Q: What surface does the binder cover?

A: It covers an exposed strand edge and a neighbouring, largely hydrophobic patch on an ImmA/IrrE family metallo-endopeptidase from Rhodococcus.

Q: The target sequence is: MRELEDLAGANGIAILEGNLPAGERGRWYPGPRIIILQADMPTDWTITALSHELGHATHNHDMSTTDARIHSRQEREADEYAARLLIDPIVFEETERLYSSDTATLAHHLCVTPHLIRVWREMMLREKEGSKRWRLSSLTRQRRG

The starting minibinder, 66 residues long, is: NPSDRIEVFIAGITLDFESIEDLERFLNKFQEASRRYKRRRGSDEPLSKEELQEVTIQGYADFKNA

Predicted structure:
């Protein structure tokens, strides 16, 4: 938590707490550069929410958009930022080996939400496919060099 | 339901808002008041709790008068 607060401060972002509309865990306000977090959440939910909002801030998302495709992309980018920030690939693999691949079990041991575990898995699948394409290109360069 | 109220907690002050849009307008005024305070003080150091309370009260007044 303190590391995330320090990251926000380094980027000129203030963090406040409050009671947001039902279903909201956090909200990014680009104009004033403020993140509001829902008060009285469990620590793993609060850390996940803050990381997600920092994702919006880092990507300079305009939260006023009404275009559903743009909104969905913005939410995916924020979720992926949070997953990269909070989940260590080595710790994830180790946790899977020691306990299980069950989403709820991983979320518990990694101190994140089950949703973020699903985001992580989707990211890794896409990166694995992109890495295959990159590796083929890299092998071609190595043979020439 | 009282849990559906839009509230912000700053330095022991609870502020209630009727909408997300009102909250945003307040947050803009709050940051403007904060910047003015730091200019008058001559320092960018973080605001103390007491200074933050003063800035919050001023920001809320500015929001209500807008």
């Amino acid at each position: 938590m303190r590391e995330l607060e320090d990251l926000a401060g380094a980027n000129g972002i203030a963090i406040l707490e409050g009671n947001l509309p039902a279903g909201e865990r956090g909200r990014w306000y680009p104009g004033p550069r403020i993140i509001i977090l829902q008060a009285d959440m469990p620590t793993d939910w609060t850390i996940t929410a803050l990381s997600h909002e920092l994702g919006h801030a880092t990507h300079n998302h305009d939260m006023s958009t009404t275009d559903a495709r743009i909104h969905s992309r913005q939410e995916r980018e924020a979720d992926e930022y949070a997953a990269r920030l909070l989940i260590d690939p080595i710790v994830f693999e180790e946790t899977e080996r020691l306990y299980s691949s069950d989403t709820a079990t991983l979320a518990h041991h990694l101190c994140v939400t089950p949703h973020l575990i699903r985001v992580w898995r989707e990211m890794m699948l896409r990166e694995k496919e992109g890495s295959k394409r990159w590796r083929l290109s890299s092998l071609t360069r190595q043979r020439r060099g | 339901n009282p849990s559906d109220r839009i509230e912000v907690f700053i330095a022991g002050i609870t502020l209630d808002f009727e909408s997300i849009e009102d909250l945003e307008r307040f947050l803009n005024k709050f940051q403007e008041a904060s910047r003015r305070y730091k200019r008058r003080r001559g320092s960018d150091e973080p605001l103390s709790k007491e200074e933050l309370q003063e800035v919050t009260i001023q920001g809320y007044a500015d929001f209500k008068n807008a």

How do they meet?

A: The binder's first strand pairs with the target's edge at Glu17 and Asn19, while its first helix lies over target Tyr29, Pro32, Ile34 and Ile36. All structures and outcomes here are computed, not measured.

Q: With the start as the running best, what does V8A in the binder do to target engagement?

A: Predicted engagement is weaker. Binder Val8 rests against target Leu16, and the alanine design has no reliable placement. A lone methyl group may be too small to cover that leucine.

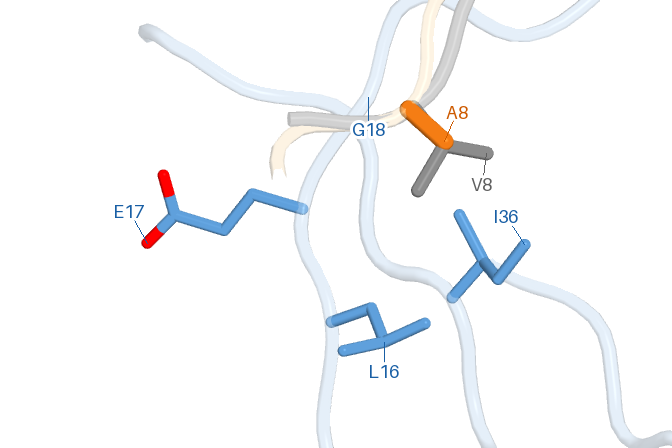
V8A near target Leu16, Glu17, Gly18 and Ile36, with the old side chain gray, the new one orange and target residues blue. These views use one predicted model apiece and draw its polar contacts as dashes; a bond that most other predictions lack is treated as absent in the text.

Q: Does F9E with L27A improve, impair or maintain binding?

A: It likely impairs modelled binding. Binder Phe9 covers target Glu17, Gly18 and Ala39, while binder Leu27 sits amid the hydrophobic patch. Both substitutions remove nonpolar bulk, and no dependable pose emerges.

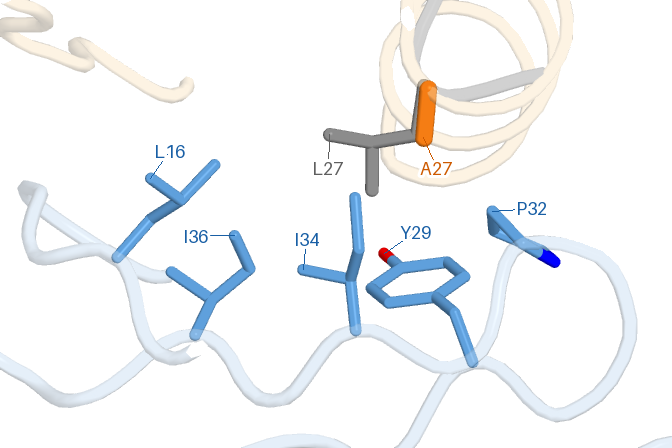
L27A overlaid on the earlier pose, among target Tyr29, Pro32, Ile34 and Ile36.

Q: How do E7Q and I10L affect affinity?

A: Predicted affinity decreases sharply. Binder Glu7 hydrogen-bonds to target Asn19, and binder Ile10 touches target Leu16. Both substitutions are conservative, but the new arrangement is too uncertain to explain the loss.

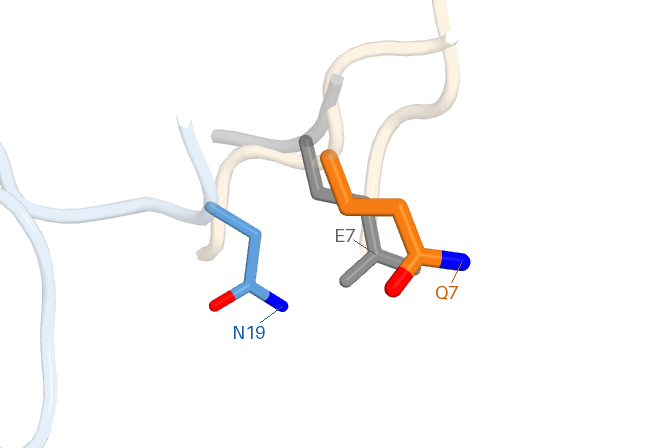
E7Q overlaid on the earlier pose, beside target Asn19.

Q: Do E7H and L23F improve affinity?

A: No, computed affinity drops steeply. Rings replace the binder side chains facing target Asn19 and Tyr29. Either might fit poorly, though the design cannot be placed well enough to tell.

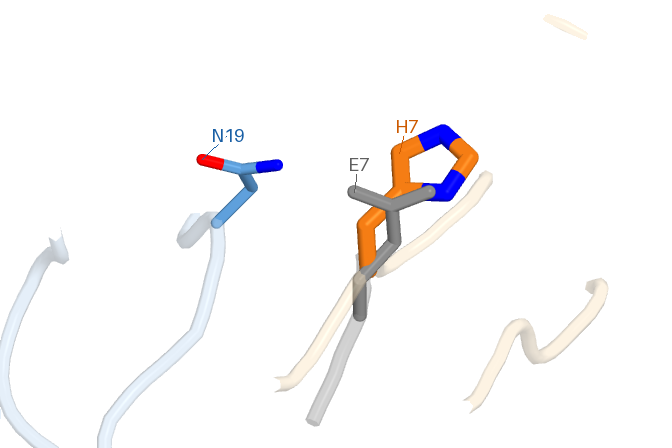
E7H beside target Asn19.

Q: What follows for engagement from F9T with L27M?

A: Much weaker engagement is expected, with no settled pose. Threonine lacks the ring that covers the target strand, and methionine puts a flexible chain where branched leucine meets the patch. Either could be responsible.

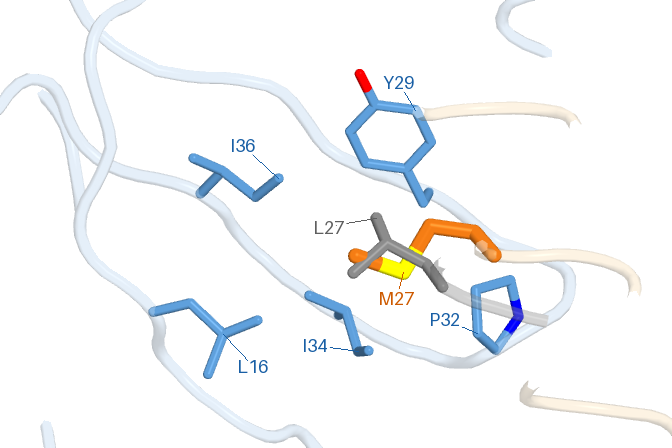
L27M among target Tyr29, Pro32, Ile34 and Ile36.

Q: Would R5M and N28D help, harm or preserve binding?

A: They likely harm modelled binding. Binder residue 5 only grazes the target before and after, while binder Asp28 keeps little of asparagine's contact with target Pro32. A charge may be unwelcome beside that proline.

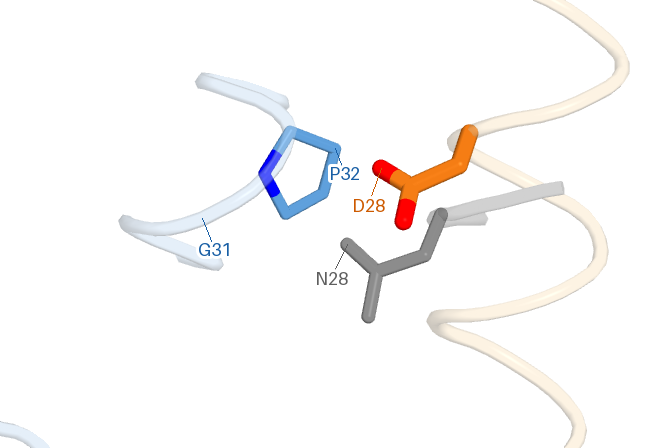
N28D beside target Gly31 and Pro32.

Q: What is the effect of E7M on affinity?

A: Predicted affinity increases greatly, making this the running best. Binder Met7 keeps the backbone hydrogen bond and packing with target Asn19, giving up glutamate's additional hydrogen bond. Methionine may cost less to withdraw from water, and it removes a negative charge near target Glu17. Neutral glutamine appears only alongside another substitution, so it cannot test that idea.

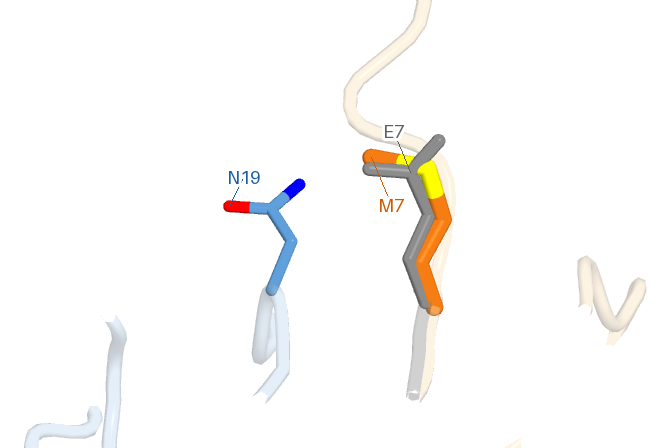
E7M beside target Asn19.

Q: With Met7 carried forward, do F9H and I10Y raise affinity?

A: No, computed affinity falls heavily, and the binder's position becomes uncertain. Histidine is more polar than the phenylalanine over target Gly18 and Ala39, and tyrosine may be too bulky beside target Leu16.

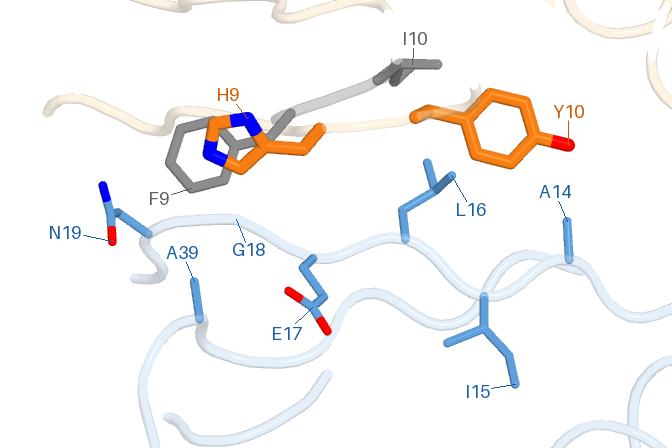
F9H and I10Y near target Leu16, Glu17, Gly18 and Ala39.

Q: What do you predict for engagement with M7K and L27A?

A: Predicted engagement is far weaker, without a trustworthy pose. Lysine brings a charge back beside target Asn19, and alanine probably leaves a gap over the hydrophobic patch. Their effects cannot be separated.

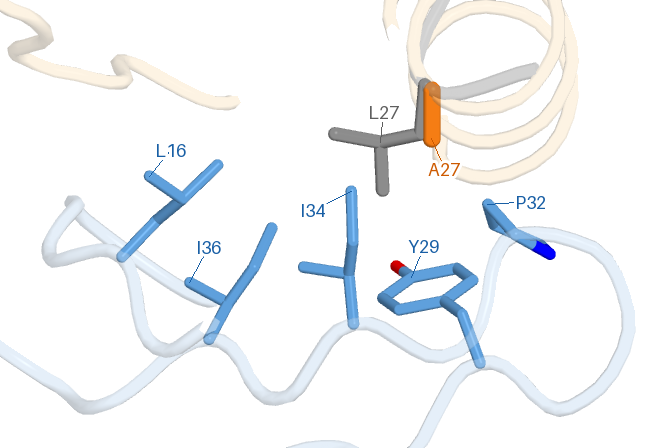
L27A overlaid on the earlier pose, facing target Tyr29, Pro32, Ile34 and Ile36.

Q: Is binding improved, impaired or maintained by F9E with I20D?

A: Modelled binding is badly impaired. Binder Glu9 keeps the backbone bond to target Glu17 but loses the ring's packing, and puts like charges close together. Binder Asp20 trades isoleucine's packing against target Pro21 and Arg27 for a salt bridge to Arg27, plus a hydrogen bond and contact with target Tyr29.

Elsewhere, binder Asn28 gains contact with target Pro32, but binder Arg5 loses its bond to target Asn19, and binder Leu27 leaves target Ile36. The new contacts apparently cannot offset the losses.

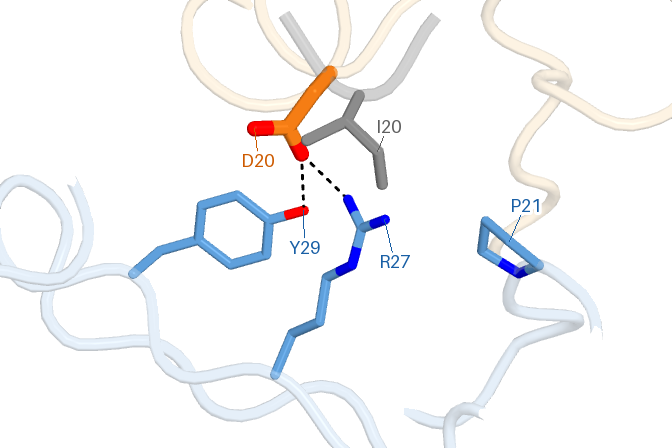
I20D near target Pro21, Arg27 and Tyr29.

Q: How does L27M alone affect affinity?

A: Predicted affinity decreases sharply. Binder Leu27 nestles among target Tyr29, Pro32, Ile34 and Ile36, whereas the methionine design finds no convincing seat. Both residues are hydrophobic, so leucine's branched shape probably matters.

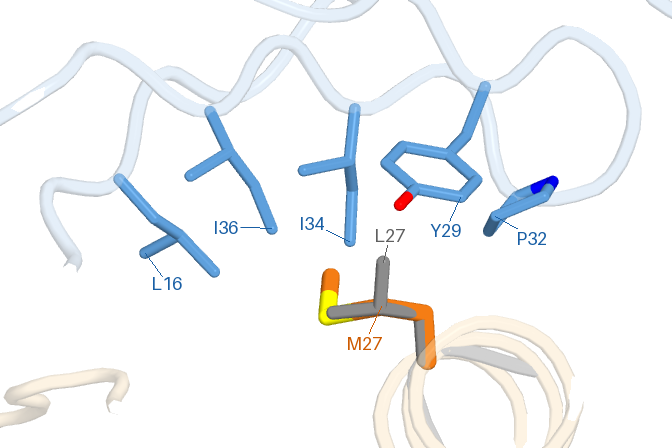
L27M overlaid on the earlier pose, among target Tyr29, Pro32, Ile34 and Ile36.

Q: Can you tell me whether R5Y with F9V improves affinity?

A: No, expected affinity drops greatly. In the running best, binder Arg5 makes a backbone hydrogen bond to target Asn19. The new contacts are uncertain, but valine may be too short to cover the target strand as phenylalanine does.

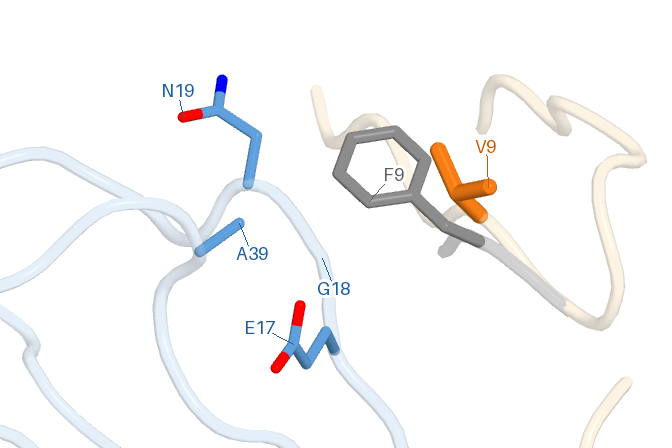
F9V overlaid on the earlier pose, near target Glu17, Gly18, Asn19 and Ala39.

Q: What happens to engagement with R5Q and E24V?

A: Much weaker engagement is predicted. Binder Glu24 lies against target Tyr29, and valine is shorter and less suited to a helix. With binder Arg5 also changed and no reliable pose, the cause stays open.

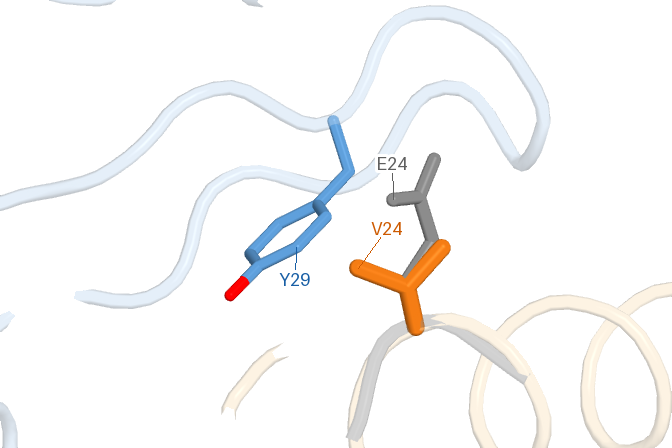
E24V overlaid on the earlier pose, beside target Tyr29.

Q: Does N28E strengthen, weaken or maintain binding?

A: It greatly weakens modelled binding. Binder Asn28 only brushes target Gly31 and Pro32, and glutamate packs against the proline, so contacts do not explain the loss. Together with the aspartate design, this suggests that negative charge suits the position poorly.

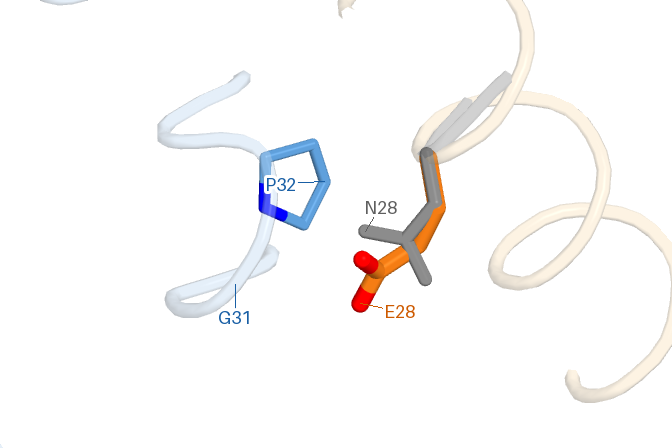
N28E beside target Gly31 and Pro32.

Q: What effect does F9E have on affinity by itself?

A: Computed affinity decreases steeply, leaving no clear pose. The likely reason is that a broad nonpolar ring over target Gly18 and Ala39 gives way to a carboxylate that target Glu17 could repel.

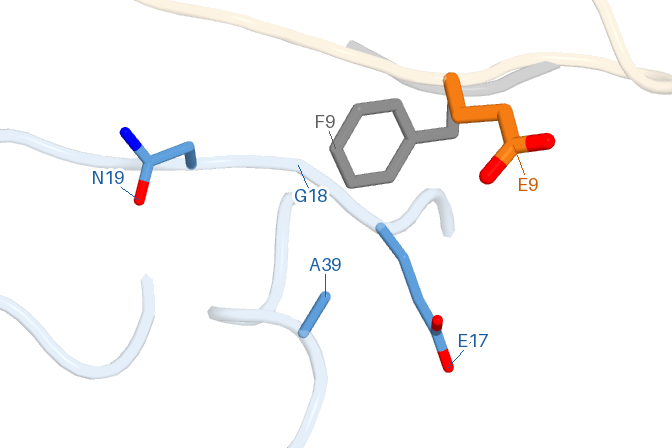
F9E overlaid on the earlier pose, near target Glu17, Gly18, Asn19 and Ala39.

Q: Does L23M improve affinity?

A: No, predicted affinity falls a long way. Binder Leu23 leans on target Tyr29, and methionine's contacts are unresolved. A more flexible side chain may support that ring less well.

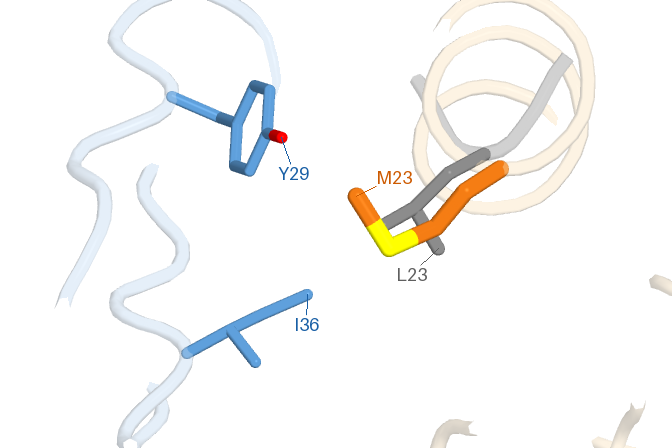
L23M near target Tyr29 and Ile36.

Q: What is the consequence of I20D with Q31A for engagement?

A: Predicted engagement is stronger, and this becomes the running best. Binder Asp20 exchanges packing against target Pro21 and Arg27 for a salt bridge with that arginine. Binder Ala31 still touches target Pro32 but loses glutamine's hydrogen bond to its backbone and the contact with target Ile34. Binder Arg5 also loses its bond to target Asn19.

The charge pairing is a plausible source of the gain, here with binder Phe9 intact, but neither substitution is tested alone.

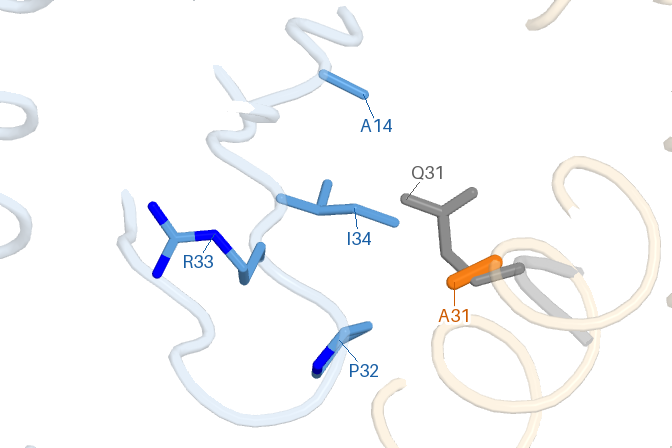
Q31A near target Ala14, Pro32, Arg33 and Ile34.

Q: On that design, does N28Y improve, impair or maintain binding?

A: It likely maintains modelled binding, and the running best keeps asparagine. Tyrosine retains the contact with target Pro32 and reaches target Gly31, but the extra coverage brings no evident benefit.

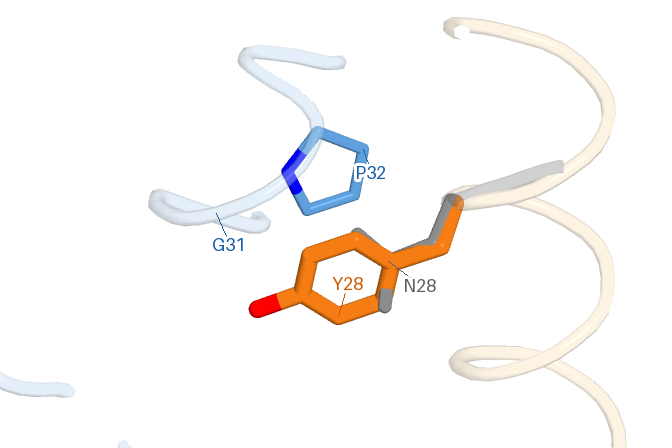
N28Y beside target Gly31 and Pro32.

Q: Which design is best overall?

A: The one carrying E7M, I20D and Q31A, which is predicted to bind far better than the start and has a confidently modelled interface.

Its sequence is: NPSDRIMVFIAGITLDFESDEDLERFLNKFAEASRRYKRRRGSDEPLSKEELQEVTIQGYADFKNA

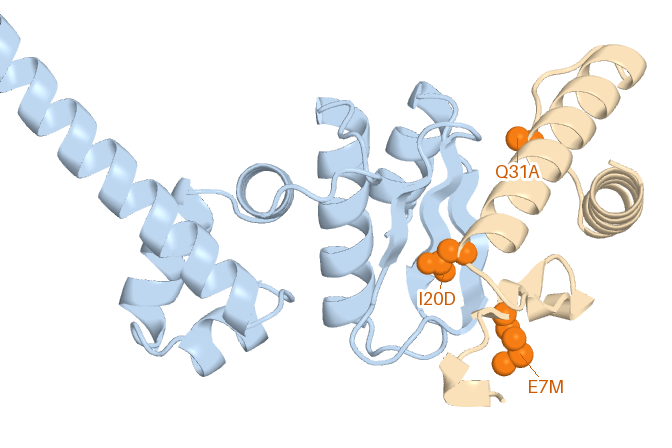
The final complex, with the target pale blue, the binder pale orange and the side chains that differ from the start as orange spheres.

Q: What does this target want from a binder?

A: The predictions favor a hydrophobic strand paired with the target's edge. Binder Met7 and Phe9 make backbone bonds to target Asn19 and Glu17 respectively, and the phenylalanine ring covers target Gly18 and Ala39. Binder Val8 and Ile10 meet target Leu16, while binder Ile6 meets target Pro21.

On the binder's helix, they favor Leu23 and Leu27 against the patch around target Tyr29 and Ile36, with binder Glu24 and Phe30 adding contact. Binder Asp20, facing target Arg27, is favored in combination with a small Ala31 beside target Pro32.

They disfavor shrinking binder Val8, putting glutamate at binder positions 7, 9 or 28, and exchanging either of those leucines for methionine.